The target is a response regulator from Nostoc.

Target sequence: MVVKKGVTQDSTNKLILVCDDVADNCFFFQTLLEIEGYEVEIVESGAAALVFLESKIPDLLLLNMMMPGMDGYEVARRIQNNPILQIQTQKC

Starting minibinder: NPVGAEIKPYKAGDSLYVIVIGFPASYIEGNPEFRKFIRRMKRRLKREGLKNRRLARRLMRRLRRKFPEIYDVYASLVKAALELKEELEKAAQ

Co-folded model of the target and the binder:
Amino acid sequence: MVVKKGVTQDSTNKLILVCDDVADNCFFFQTLLEIEGYEVEIVESGAAALVFLESKIPDLLLLNMMMPGMDGYEVARRIQNNPILQIQTQKC
Amino acid sequence: NPVGAEIKPYKAGDSLYVIVIGFPASYIEGNPEFRKFIRRMKRRLKREGLKNRRLARRLMRRLRRKFPEIYDVYASLVKAALELKEELEKAAQ
Repeated sequence: MVVKKGVTQDSTNKLILVCDDVADNCFFFQTLLEIEGYEVEIVESGAAALVFLESKIPDLLLLNMMMPGMDGYEVARRIQNNPILQIQTQKC
Repeated sequence: NPVGAEIKPYKAGDSLYVIVIGFPASYIEGNPEFRKFIRRMKRRLKREGLKNRRLARRLMRRLRRKFPEIYDVYASLVKAALELKEELEKAAQ
């Protein structure tokens, strides 16, 4: 079964996840990146970013440092310390 | 630098780069004309198709002319993030 065929068949297009709690920032980054040909997904909190990563691994996570609650440094720390994410990225 | 935050790459396994960006929200919150322009631009792109790159590019050129300082902050961050990702991919080959 090719799970990526219907959703990520264009995985040669680079997928960027943008994480910022300010919707106007997300729109601005998304628009700039999409002009360059990237596929962009948006999450508006660090917790939402971690949930997203459980189901889909982007090529780049663009992460705002200044977020209420879980800031960008805490998100990055949790990603680096998450053995499930490390297992998923080393499937090859 | 006006953003005040370093760009730090993090690599999760072989596939994911994480780039942390900081900038003060005051660039947006302190400029009601910019917020009005962004809202109008969002409505137009939503109406005409969110993936219309030609329209998005045209509207971004207008945004750059009207708000060059704000545009340059965001554009420089995007450019720096993409360049750093490319350099990390080359170093990992």

All structures and binding effects described here come from computation, not from experiment.

## Step 1: I19K/K42I

Where does the I19K/K42I variant land relative to the starting design, our first template?

Below it in predicted binding, so the template stays. On the binder's second strand, I19 lies against target L60 and L62 and makes backbone hydrogen bonds to L61 and L63. K19 keeps only the bond to L61. On the binder's second helix, I42 still touches target F27 but cannot form the salt bridge that K42 makes with D24. The binder also settles differently. Either the charge placed among leucines or the lost ion pair could be responsible.

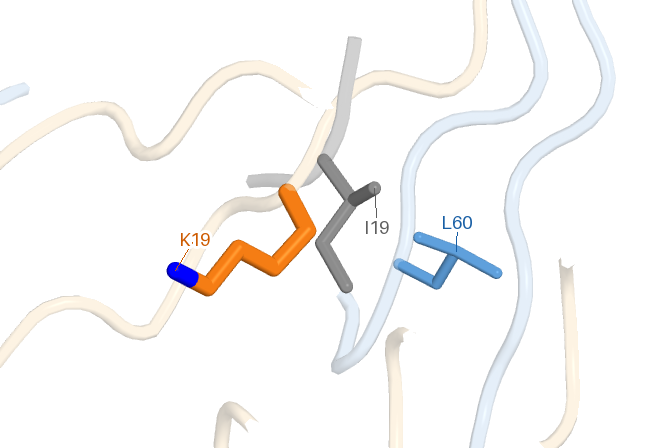
I19K near target L60, with the old binder laid onto the new pose; the old side chain is gray, the new one orange and the target's residues blue. The close-ups each come from a single predicted structure, whose polar contacts are dashed; some don't hold up in repeat predictions, and the text doesn't count them.

## Step 2: K42Q/L82D

What happens to binding in the K42Q/L82D variant?

It likely goes down sharply, and both changes are dropped. Q42 still meets target F27, but its link to D24 is now a neutral hydrogen bond. On the binder's fourth helix, L82 rests against target L33 and Y38, whereas D82 only hydrogen-bonds to Y38. Stripping water from a carboxylate is costly, so aspartate may suit this greasy patch poorly, though K42Q could share the blame.

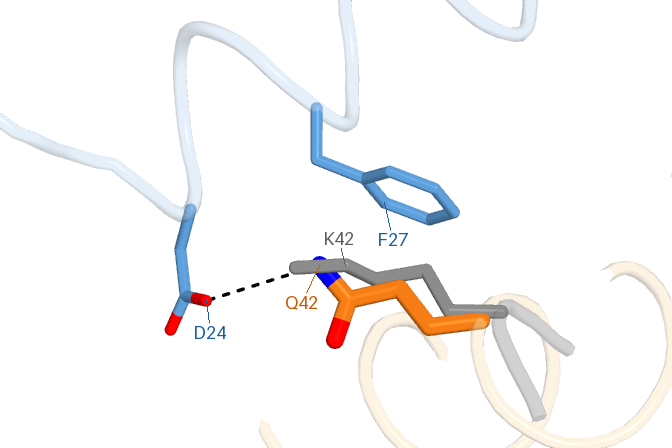
K42Q with target D24 and F27, the old binder laid onto the new pose.

## Step 3: E6D

How would E6D change the interaction with the target?

It likely wouldn't change it, and the template keeps E6. This residue on the binder's first strand only grazes target Y73, and the shorter aspartate finds no lasting partner. There seems to be little here to lose.

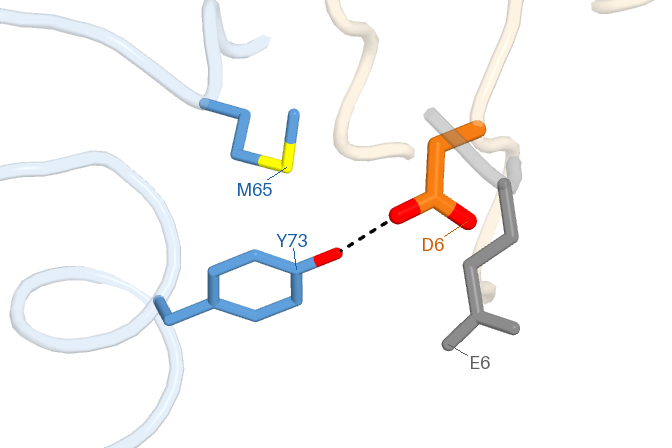
E6D near target M65 and Y73.

## Step 4: I28T

Say we engineer I28T into the binder. Gain, loss, or no real change in binding?

No real change is predicted, so I28 stays. From the binder's first helix, it brushes target D24 and N25, and threonine just as lightly brushes V22 and N25. Such a peripheral position can apparently take a smaller, more polar side chain.

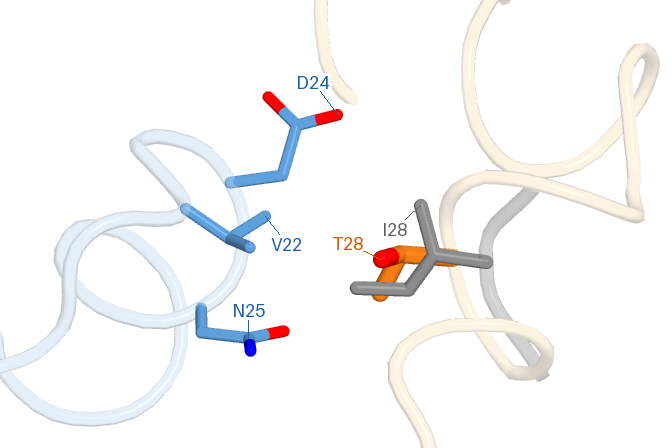
I28T beside target V22, D24 and N25.

## Step 5: A12I

What does A12I do to the strength of the complex?

It strengthens it in the prediction, and this variant becomes the template. A12, on the binder's first strand, hardly reaches target I79 and Q86. Isoleucine nestles against I79 and Q80, and its backbone hydrogen-bonds to T89. Nearby, binder D14 gains contacts with target T89, Q90 and K91. The larger hydrophobic side chain probably fills spare room and helps secure the target's C-terminal stretch.

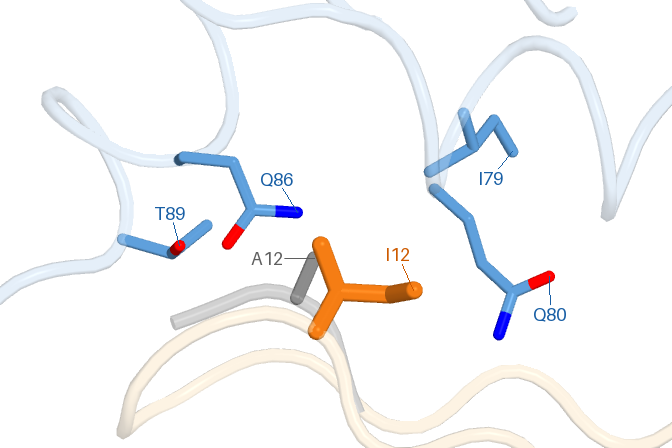
A12I with target I79, Q80, Q86 and T89.

## Step 6: S15H/L50F

Where does S15H/L50F land relative to the new template?

Below it in modelled binding, so it is set aside. In a binder loop, S15 hydrogen-bonds to the backbone of target T89 through both its hydroxyl and its own backbone. Histidine loses those bonds and merely skims P58, D59 and T89. In another loop, residue 50 has scant contact with target E34 as either leucine or phenylalanine, though binder K51 loses its salt bridge to E34. Losing the serine's bonds is a plausible cause, but it is not tested alone.

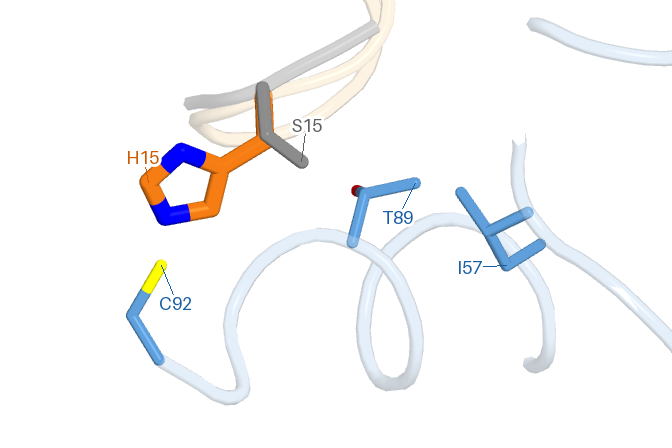
S15H near target I57, T89 and C92.

## Step 7: V78R/L82I

What happens to binding with V78R/L82I?

It is predicted to fall steeply, and the template stands. V78, on the binder's fourth helix, sits among target F29, L32 and L33. Arginine keeps the leucines and reaches E36, but gives up F29. I82 touches target Y38, as L82 does. A long, charged side chain in a hydrophobic cluster is the more obvious suspect, although isoleucine's branching near the backbone may also suit the helix less well.

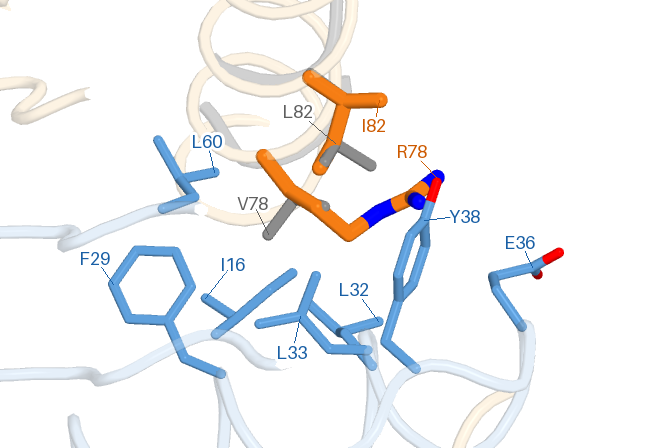
V78R/L82I among target F29, L32, L33, E36 and Y38.

## Step 8: I19Y/V20M

How would I19Y/V20M alter the interaction?

It would be expected to weaken it, so neither change is kept. Y19 preserves the isoleucine's contacts with target L60 and L62 and its backbone bonds. M20 still meets target M65 and G72 but trades L63 for Y73, while binder Y17 loses a backbone bond to target D59. Perhaps the bulkier pair fits less comfortably where the binder's strand joins the target's sheet.

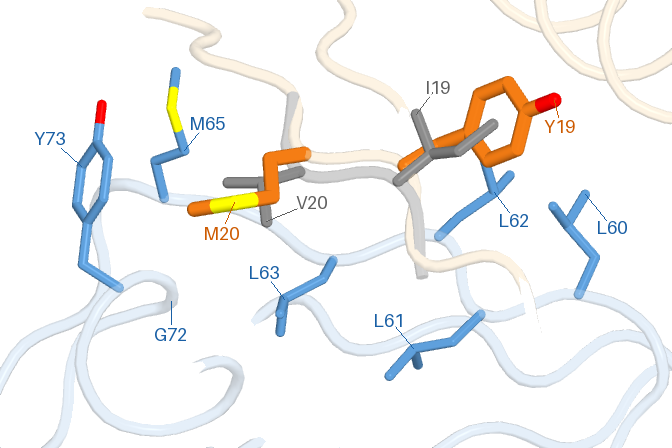
I19Y/V20M along target L60, L62, L63, M65 and Y73.

## Step 9: A81I

Suppose we put A81I into the binder. Gain, loss, or no real change?

A predicted loss, so alanine stays. A81, on the binder's fourth helix, is only just within reach of target L62. Isoleucine makes firmer contact, but binder K85, one turn along, loses touch with target D59. The extra bulk may nudge the helix away, in which case a loose contact need not mean there is room to fill.

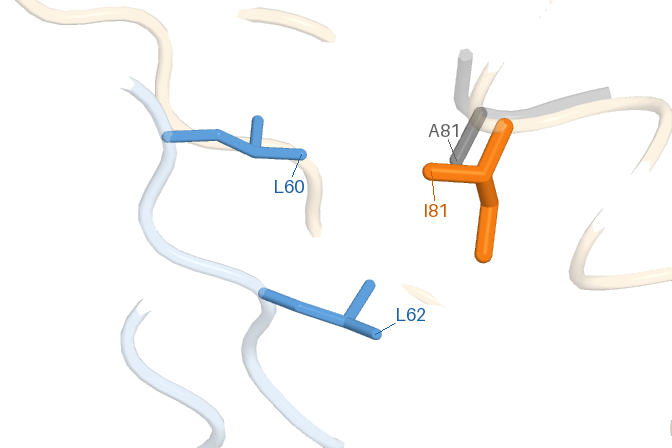
A81I facing target L60 and L62.

## Step 10: M41V/L77I

What does M41V/L77I do to the strength of the complex?

Nothing notable in the prediction, and the template is unchanged. On the binder's second helix, valine meets target F27 as M41 does. On the fourth, I77 leans more fully on target F29 than L77 does. Both positions remain hydrophobic beside aromatic rings, which may be all they need.

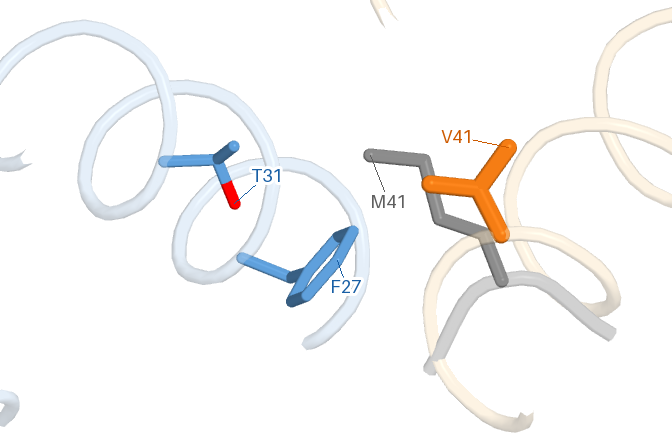
M41V beside target F27 and T31.

## Step 11: Y17V/R57Y

Where does Y17V/R57Y fall relative to the template?

On par in computed binding, and it is not adopted. Y17, on the binder's second strand, makes backbone hydrogen bonds to target D59 and L61, while valine instead lies against P58 and L60. On the third helix, Y57 keeps the arginine's contact with target I35 but not its hydrogen bond to that residue's backbone. The new nonpolar contacts may offset the lost bonds, or those bonds may matter little.

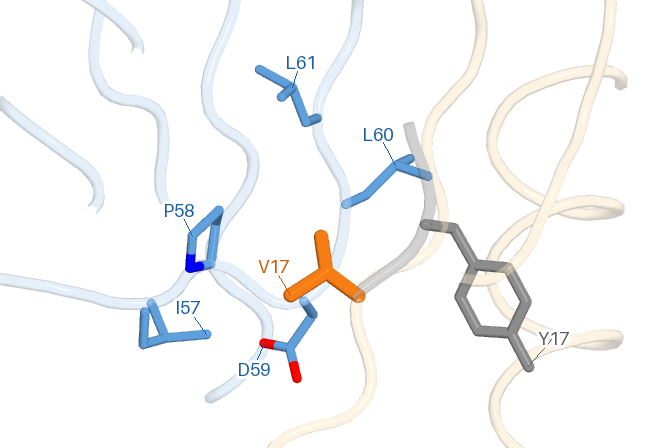
Y17V near target P58, D59, L60 and L61.

## Step 12: Y71F/Y74L

What becomes of binding in the Y71F/Y74L variant?

It likely goes down, so both tyrosines stay on the binder's fourth helix. Y71 touches target F28 and L32, but phenylalanine retains only L32. Y74 hydrogen-bonds to target N25 and lies against N25, F28 and F29, of which leucine retains only F29. The binder also repositions. Losing the hold on F28 and N25 probably contributes, though the two changes cannot be separated.

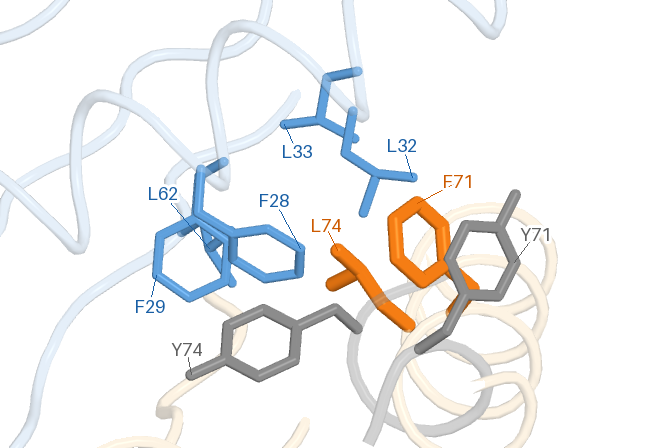
Y71F/Y74L with target F28, F29 and L32, the old binder laid onto the new pose.

## Step 13: I21V/L82R

How would I21V/L82R affect the interaction with the target?

It would weaken it greatly, by prediction, and the pair is discarded. V21 keeps the strand's backbone bonds to target L63 and M65 and adds contact with L62. R82 still touches target Y38 and gains a salt bridge to E36. These contacts do not explain the drop. Every variant replacing binder L82 has fared far worse, which suggests that leucine matters here, although each also carries another change.

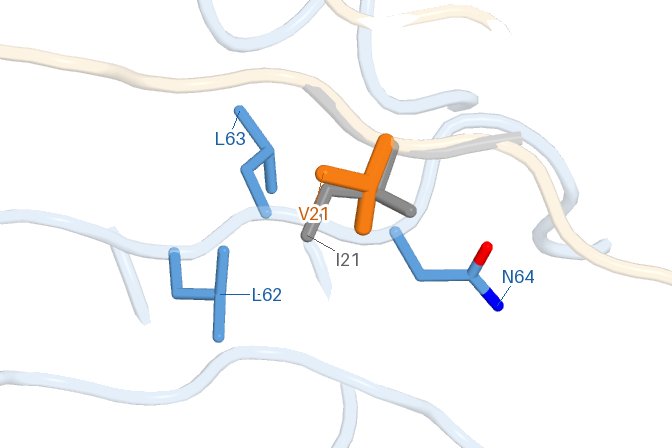
I21V beside target L62, L63 and N64.

## Step 14: I38L

Say we build I38L into the binder. Does binding gain, lose or hold?

It is predicted to hold, and I38 stays. Either isomer reaches target D24 and F27 from the binder's second helix. The salt bridges from binder K42 to target D24 and from binder K51 to target E34 both disappear, hinting that neither is essential.

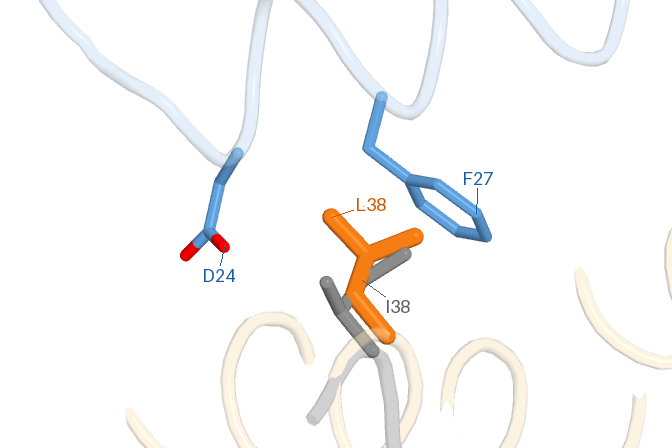
I38L against target D24 and F27.

## Step 15: I28N/V78N

What does I28N/V78N do to the complex?

It weakens it in the model, so the template stays. N28 gains a hydrogen bond to target N25. N78 remains beside target L32 and L33 but, like the earlier arginine, loses F29. Since binder position 28 tolerates polar threonine, the likelier problem is an amide in valine's hydrophobic niche.

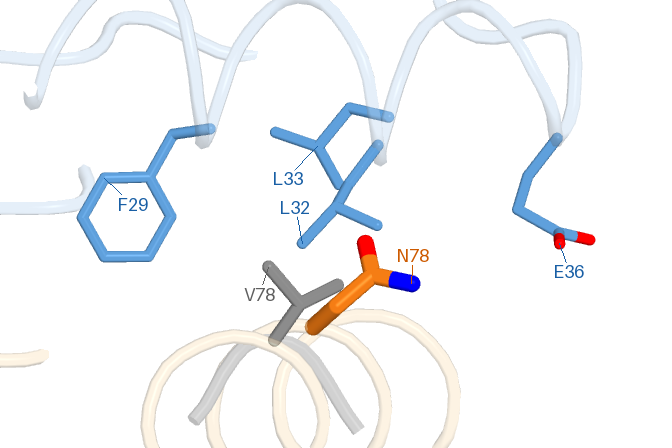
V78N among target F29, L32, L33 and E36.

## Step 16: V20T/L63W

Where does V20T/L63W land against the template?

Below it in expected binding, and neither change is carried forward. On the binder's second strand, T20 keeps target L63 and M65 but loses G72. On its third helix, W63 adds target L32 to the leucine's contact with F28. Threonine's hydroxyl may be unwelcome among nonpolar neighbours, or tryptophan may crowd the site; the contacts do not settle which.

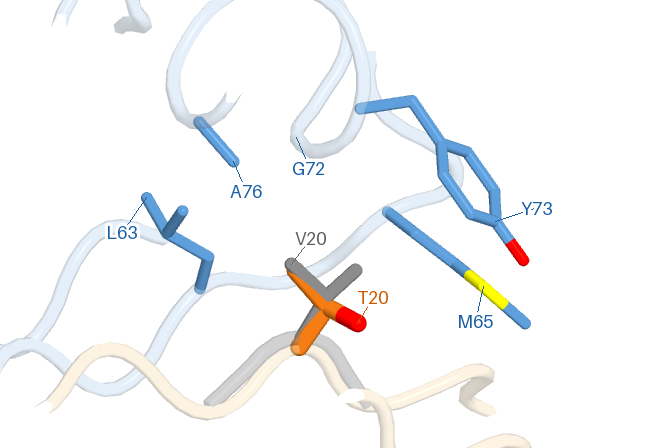
V20T near target L63, M65 and G72.

## Step 17: D14Q

What happens to binding with D14Q?

It likely goes down, so aspartate is retained. From a binder loop, D14 lies against target Q90 and K91 and hydrogen-bonds to the K91 backbone. Glutamine keeps only the backbone pairing with T89 that both residues make. A short carboxylate accepts backbone hydrogen bonds well, and the longer, neutral amide seems a poor substitute here.

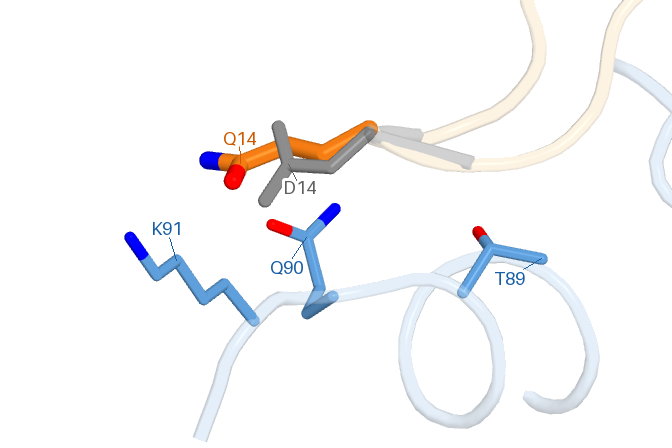
D14Q with target T89, Q90 and K91.

## Step 18: L45M/A75L

How would L45M/A75L change the interaction?

It would strengthen it, according to the prediction, and this variant becomes the template. On the binder's second helix, M45 meets target F27 as leucine does. On the fourth, A75 hardly reaches target L32, while L75 rests against E36. The binder settles into a different position, with I19 now backbone-bonded to target D59, V20 touching L61, and I12 leaving I79. The benefit could come from either change or from the rearrangement as a whole.

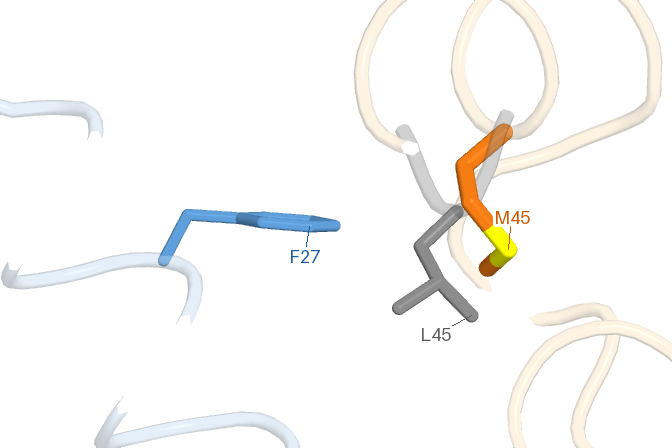
L45M beside target F27, the old binder laid onto the new pose.

## What the target wants

The best design, A12I/L45M/A75L, is predicted to bind far better than the start, with a confidently modelled interface.

Final sequence: NPVGAEIKPYKIGDSLYVIVIGFPASYIEGNPEFRKFIRRMKRRMKREGLKNRRLARRLMRRLRRKFPEIYDVYLSLVKAALELKEELEKAAQ

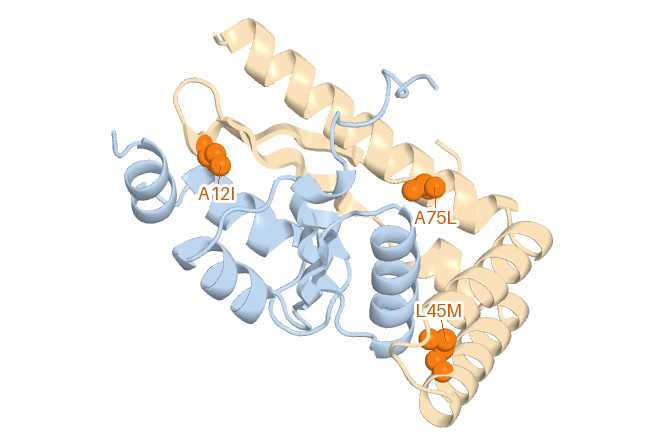
The whole final complex, with the target pale blue, the binder pale orange and the side chains that differ from the start as orange spheres.

The predictions favor a binder strand that pairs with the target's backbone from D59 to M65 and covers its leucines with nonpolar side chains, here I19, V20, I21 and F23. At binder position 12 they prefer isoleucine to alanine; it ends up against target I57, while binder Y10 covers I79 and Q80. In the adjoining loop they favor keeping the short hydrogen-bonding residues D14 and S15, although their contacts with the target's tail are not among those of the final model.

They also favor a hydrophobic face against the target helix that bears F27, F28, F29, L32 and L33. Binder I38, M41, M45, M60, L63, Y71 and Y74 supply much of it, with some freedom among nonpolar residues at 38, 41 and 45, and L75 extends it to target E36. V78, a small A81 and L82 appear best left alone. Charged binder residues fit at the rim, where K42, K79, K85 and E86 pair with target D24, E36, D59 and K14, respectively.

Predicted binding falls in variants with charged or polar side chains at binder positions 19, 20, 78 or 82, extra bulk at 81 or at 19 and 20 together, or both tyrosines 71 and 74 replaced. Most of this evidence comes from paired changes, but it suggests avoiding any trade of a snug hydrophobic contact for a new hydrogen bond or salt bridge.